Client: A tryptophan stands out at this site on my target, a cytosine-specific methyltransferase.

The target is: MNNTLFPYKWYLQNGYPERNIKRHNLKVFGTFICGGGSSMGYKLAGYQHLGGVELDASIAEVYKKNHNPKYIFVEDIRAFNKRNDLPDELYHLDILDGSPPCSTFSMCGQREKAWGKQKHFKEGQVLQRLDDLVFVYIDTIKKLKPKVAILENVKGIILGNAMAYAKEILKSLNIIGYDVQVFLLNAASMGIPQKRERVFFICRRKDMELPKLNLKFNAPPVLFNQIIDRRDEVVTLTEYQKMLWDKRCKTDKSFGDIIDRTEHRLSMFSNPIIHSDDVAPTLTSGAGVNALYDLPRSLNKKELCEIGSYPVDYDFGNVKPEYLIGMSVPPAMIANIAYQIAMQCFNI

My starting minibinder, of 90 residues, is: NEKLEKTEKLIEKYYEKLKEKIGDDFSDDNLNVLVLFNLVAAFLMHDGPEPGNVTITIEFKGDTVTVDVSSEPTLEEQEEILEYIESLLD

Backbone model:
């Protein structure tokens, strides 16, 4: 039989692929659900995903189209936290999932930011505001008391200026009754065709005495050569981008590298050039062009979906695929983690 | 409190050792060791009641590294953990 790896090439219209596991129907609810990327991951792993909370109405319409959720709250999570009219089953979740955006801490900082604030280990130098969405999500965990809570973010939340922030996250989760395991994982190690690192705070409710997780992923890398559609020869680069692209060499990883080498000036044009002999880089929601080395074009929709492990027929509505895929954890990444939680913590 | 001051000095000692070894070489592997260090340091500087345990797993050099930190580590245990993390860069 084939491997138990979760798919990156699939169609939603064919239903969720079977993985030779029973559909255990453990219950999941999501916050900051965006277009439904993580929700698909739980469904791939056999969970019953109950729905979630999303602030943006146009993104919530994408979610509704593809998921038809039992519960959907289109509102600020602060308003959700104040409700006293929630369905009873939201207070008996197996997993609560959330990826609160953190505008204060990102990995786009300078190298000096890696070292700056570690020198201030004393309490009282708090660089973040306690009303930040990360702490609002921790309040949602406190309210709903799931058996397992997952907080996902970029690794920048722990680097540079963020140490006091990491301290407060760990403190807050412990105070509300959770044992925390922290995992820095890469989708590329899970057979997903993207270099995408994320930090997962996986919180086990102390009174349940759930087993500790052992998460190890060492699948062979999936190179972009397995994704590229070489028959799509449509030129999509602008005249300027094509001029730069024509000067490319194999050591160039971005348009900025081309400019730096050929024009002898520092460039902030950091849009990637994707090489077929490597795993595709992280897709971001703010990326302009993701140019291919082999062809004078950006990624097409099929390539974007496969890199992001989205089903090729996902209905993005009026939202750009690059935006939703770039914002989300790949569905297959969540599926790999959620499968192990079911097996190890819940004995499925 | 006196123990936290000793912990802070210990963290600062190993922070400077990491800074010396990493310098400006911010490869993914080096950044991931720094993530591990910062999480351990953040936990060790915990100032609330009953901190619980933390377990941290990172990917490093194509494998995984896991560190377990108990709720009330002795200063010797703290140094062993910090020294181990620093030794990953050997």
């Amino acid at each position: 039989m084939n491997n138990t790896l979760f798919p990156y090439k699939w169609y939603l219209q064919n239903g969720y692929p079977e993985r030779n596991i029973k559909r255990h129907n453990l219950k999941v609810f999501g916050t900051f659900i965006c277009g439904g990327g993580s929700s698909m991951g739980y469904k791939l792993a056999g969970y019953q995903h109950l729905g979630g909370v999303e602030l943006d109405a146009s993104i919530a319409e994408v979610y509704k189209k593809n998921h038809n959720p039992k519960y959907i709250f289109v509102e600020d999570i602060r308003a959700f936290n104040k409700r006293n009219d929630l369905p009873d089953e939201l207070y008996h979740l197996d997993i609560l999932d959330g990826s609160p955006p953190c505008s204060t801490f990102s990995m786009c900082g300078q190298r000096e930011k890696a070292w700056g604030k570690q020198k201030h280990f004393k309490e009282g130098q708090v660089l973040q505001r306690l009303d930040d969405l990360v702490f609002v999500y921790i309040d949602t965990i406190k309210k709903l008391k799931p058996k397992v809570a997952i907080l996902e973010n970029v690794k920048g939340i722990i680097l540079g200026n963020a140490m006091a922030y990491a301290k407060e996250i760990l403190k807050s989760l412990n105070i509300i009754g959770y044992d925390v395991q922290v995992f820095l994982l890469n989708a590329a190690s899970m057979g997903i065709p993207q270099k995408r690192e994320r930090v997962f705070f996986i919180c086990r409710r102390k009174d349940m005495e759930l087993p500790k997780l052992n998460l190890k992923f060492n699948a062979p890398p999936v190179l972009f050569n397995q994704i590229i559609d070489r028959r799509d020869e449509v030129v999509t680069l602008t005249e300027y981008q094509k001029m730069l692209w024509d000067k490319r060499c194999k050591t160039d990883k971005s348009f900025g590298d081309i400019i730096d080498r050929t024009e002898h000036r520092l460039s902030m044009f950091s849009n990637p050039i994707i090489h077929s002999d490597d795993v595709a880089p992280t897709l971001t929601s703010g990326a302009g062009v993701n140019a291919l080395y082999d062809l004078p074009r950006s990624l097409n929709k099929k390539e974007l979906c496969e890199i992001g492990s989205y089903p090729v027929d996902y209905d993005f509505g009026n939202v750009k695929p690059e935006y939703l895929i770039g914002m989300s954890v790949p569905p297959a990444m969540i599926a790999n983690i959620a499968y192990q939680i079911a097996m190890q913590c819940f004995n499925i | 409190n006196e123990k936290l001051e000793k912990t802070e000095k210990l963290i600062e000692k190993y922070y400077e050792k990491l800074k010396e070894k990493i310098g400006d070489d911010f490869s993914d592997d080096n950044l991931n060791v720094l993530v591990l260090f910062n999480l351990v340091a953040a936990f060790l500087m915990h100032d609330g009641p009953e901190p619980g345990n933390v377990t941290i797993t990172i990917e490093f050099k194509g494998d995984t590294v896991t560190v377990d930190v108990s709720s009330e580590p002795t200063l010797e245990e703290q140094e062993e953990i910090l020294e181990y993390i620093e030794s990953l860069l050997d």

How do they fit together?

Consultant: All structures and binding effects here are computed predictions, with no experimental measurements behind them. The binder's first helix rests against that tryptophan, target W115. Its second helix covers target K155, I158, L159 and M163, and its first strand pairs with the target's backbone at V182 and L184.

Client: What does A42M do to the binder's predicted affinity?

Consultant: Lowers it sharply. Binder A42, in the second helix, sits against target A166 and K167, whereas the methionine variant cannot be placed reliably on the target. The space probably suits only a small side chain.

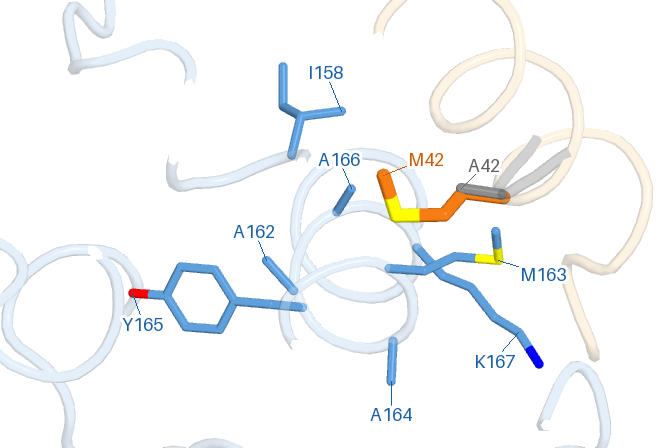
A42M laid onto the earlier pose, with the old side chain gray, the new one orange, and target residues including M163, A166 and K167 blue. The close-ups each come from a single predicted structure, whose polar contacts are dashed; the discussion ignores those that don't recur across predictions.

Client: Is the P51V variant expected to bind less well than the start?

Consultant: Yes, less well. Either residue only grazes target N174, and binder Y15 gains a contact with target F121, so the contacts don't explain the loss. Proline's rigidity may help shape this loop.

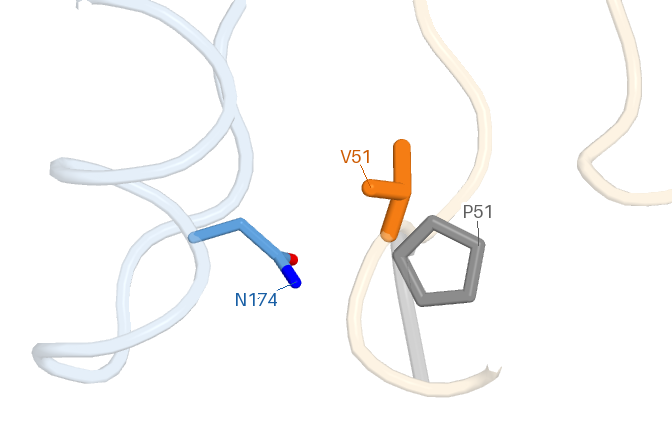
P51V beside target N174.

Client: Would ordering L31K give me a better binder?

Consultant: No, a much worse one is predicted. Leucine in the second helix lies against target K155, which lysine hardly reaches, and the first helix loses contacts with target W115 and F121. Trading hydrophobic packing for a positive charge near another lysine is a plausible cause.

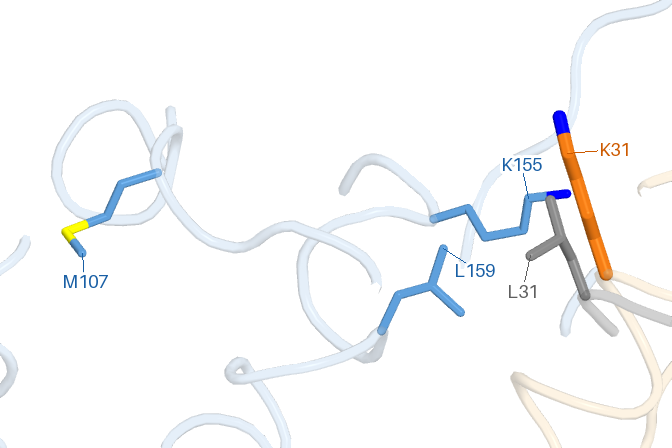
L31K with target M107, K155 and L159.

Client: How does L31K together with N32D change affinity?

Consultant: It probably lowers it, though the predicted drop is smaller than for L31K alone. Binder N32 hydrogen-bonds to target K155 and E197; aspartate forms a salt bridge with K155 but sits near the negative E197. Binder K31 now pairs with target E112. These bridges may partly offset the lysine's cost. The start remains the working design.

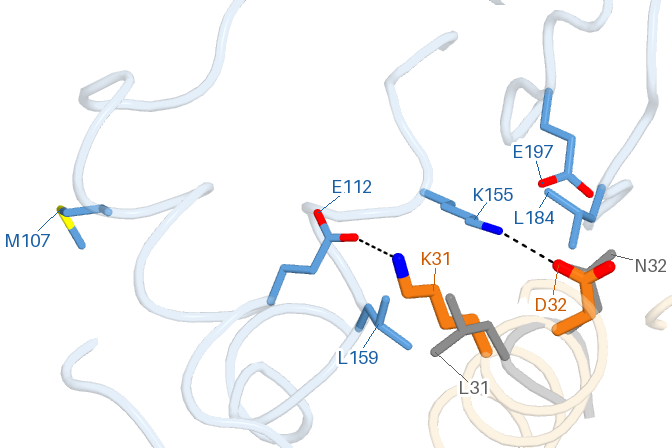
L31K and N32D with target E112, K155, L184 and E197.

Client: What does P49H do to affinity?

Consultant: Lowers it, by prediction. The loop proline has no lasting contact, and histidine reaches target K171, but contacts with target A114 and W115 are lost elsewhere. As at position 51, proline may matter for the loop's shape.

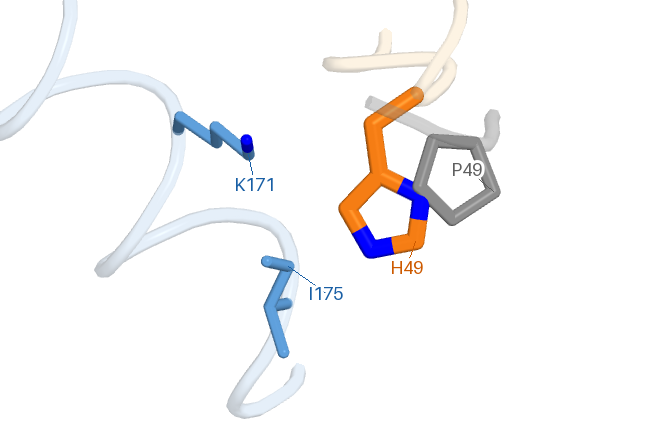
P49H with target K171 and I175.

Client: Does a variant with L34G and N38D bind less well than the working design?

Consultant: Yes, it is predicted to bind far less well. In the second helix, L34 nestles against target A114, W115 and L159, while N38 hydrogen-bonds to the backbone of target I158 and touches M163. Both replacements contact only W115. Glycine removes hydrophobic bulk and can weaken a helix, and aspartate lacks asparagine's hydrogen-bond donor, but this round cannot separate their effects.

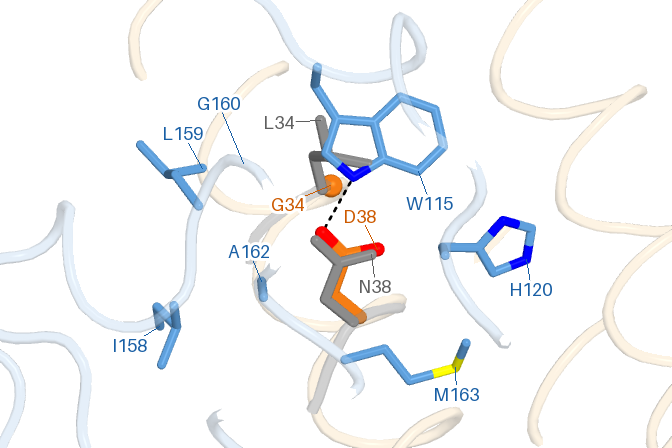
L34G and N38D with target W115, I158, L159 and M163.

Client: Would ordering K19M with F43V give me a better binder?

Consultant: Yes, a far better one is predicted. K19 in the first helix leans on target W115, while methionine finds no steady partner in this variant. Position 43, in the second helix, merely brushes target L170 either way. Elsewhere, binder D28 gains a salt bridge with target K155, and further contacts with target A114 and W115 disappear. The binder may be settling differently, but neither mutation can be credited alone. Both enter the working design.

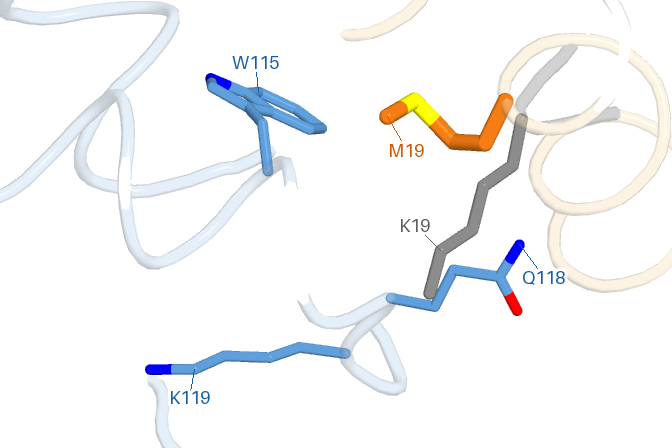
K19M with target W115, Q118 and K119.

Client: How does adding E50H change affinity?

Consultant: The predictions say it probably lowers it. Both loop residues make only glancing contact with target N174, which leaves the drop unexplained. E50 stays.

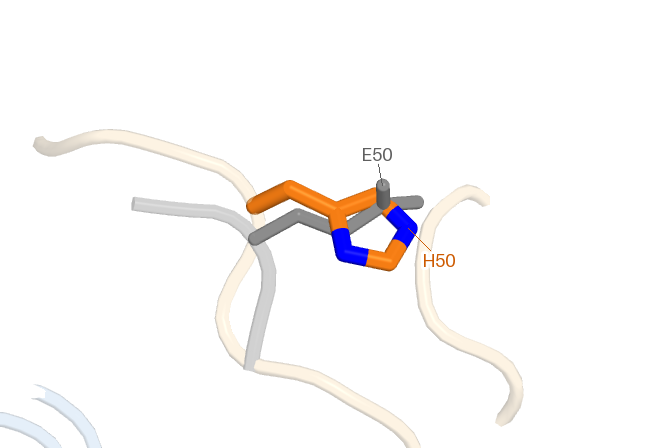
E50H, with no target residue near enough to draw.

Client: What does G52L do to affinity?

Consultant: It is predicted to raise it. In the working design this loop glycine has no stable contact. Leucine rests on target N174, and the backbone of binder P51 gains a hydrogen bond to the same residue. A better-seated loop may outweigh binder D47 coming near the negative target residues E123 and E168. G52L is carried forward.

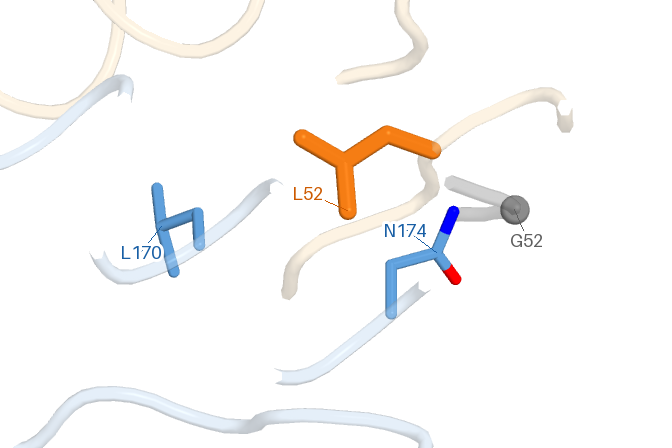
G52L with target L170 and N174.

Client: Does the N38Y variant bind less well than this working design?

Consultant: No, it is expected to bind about as well. Asparagine touches target H120 and hydrogen-bonds to the I158 backbone; tyrosine instead lies against target I158, L159 and A162. Packing may make up for the lost bond. N38 stays.

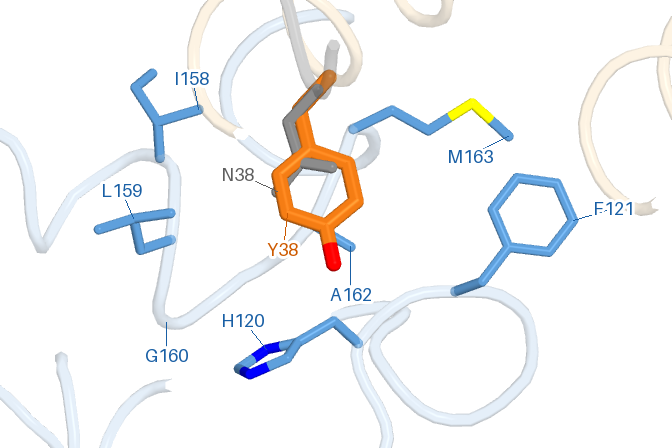
N38Y with target H120, I158, L159 and A162.

Client: Would ordering N38T give me a better binder?

Consultant: No, an equivalent one is predicted, so the working design is unchanged. Threonine exchanges those same asparagine contacts for one with target M163, which again suggests the hydrogen bond is replaceable.

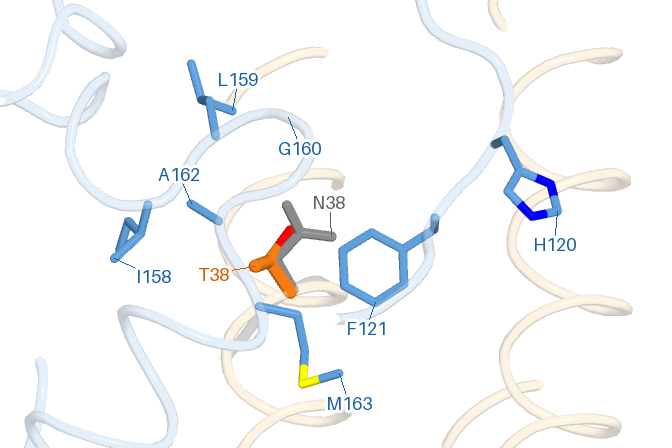
N38T with target H120, I158 and M163.

Client: How does F26D change affinity?

Consultant: It is expected to leave it about unchanged. Phenylalanine, in the loop after the first helix, sits against target K113 and G116, whereas aspartate makes a salt bridge with target R111. With the first helix also swapping contacts, the trade appears even, and F26 stays.

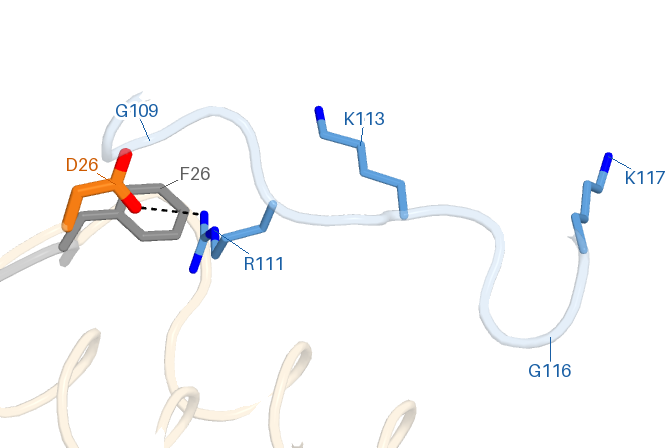
F26D with target R111, K113 and G116.

Client: What does F26D combined with G48D do?

Consultant: Nothing meaningful; predicted affinity holds steady. Binder D26 again pairs with target R111. Loop residue G48 scarcely meets target K171, while aspartate lies against both K171 and I175, with no evident benefit. Neither mutation is kept.

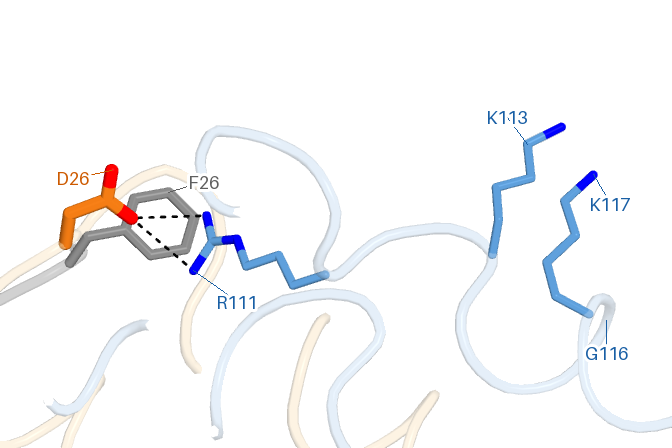
F26D with target R111, K113, G116 and K117.

Client: Does the T55V variant bind less well?

Consultant: No, about as well in the predictions. Threonine's hydrogen bond to target K212 gives way to valine packing, while the strand's backbone bond to target V182 persists. Both side chains are beta-branched and suit a strand, which may explain the tolerance. T55 stays.

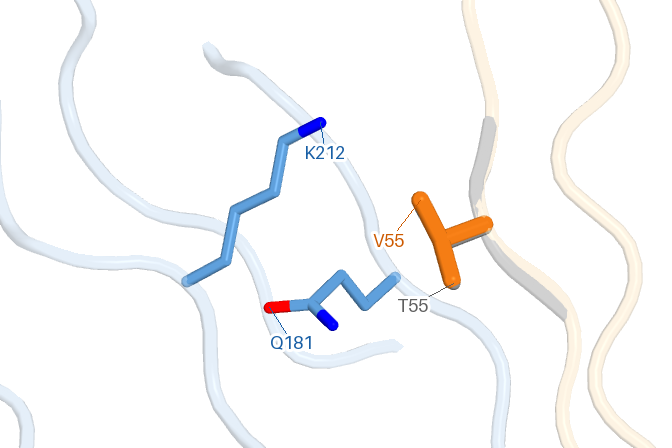
T55V with target Q181 and K212.

Client: Which design comes out best overall?

Consultant: The one carrying K19M, F43V and G52L, which has a confidently modelled interface and is predicted to bind far better than the start: NEKLEKTEKLIEKYYEKLMEKIGDDFSDDNLNVLVLFNLVAAVLMHDGPEPLNVTITIEFKGDTVTVDVSSEPTLEEQEEILEYIESLLD

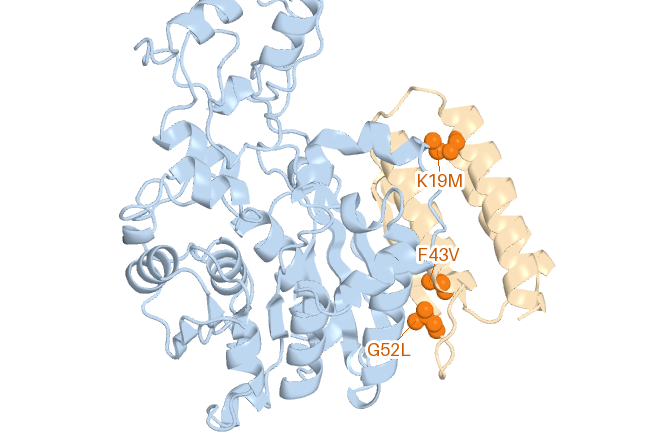
The final complex, with the target pale blue, the binder pale orange, and side chains that differ from the start as orange spheres.

Client: So what does this target want from a binder?

Consultant: The predictions favor a helix that brings hydrophobic L31, L34, V35 and L39 to the patch around target I158 and L159, with a small residue at 42 and polar D28 and N32 facing target K155. Alongside it, binder positions 55, 57 and 59 pair with the target's strand through their backbones.

They also favor methionine at binder position 19 together with valine at 43, and a loop that keeps P49, E50 and P51 and places L52 against target N174. Binder position 26 tolerates aspartate, 38 tyrosine or threonine, and 55 valine. They argue against methionine's bulk at 42, lysine at 31, and glycine at 34 combined with aspartate at 38.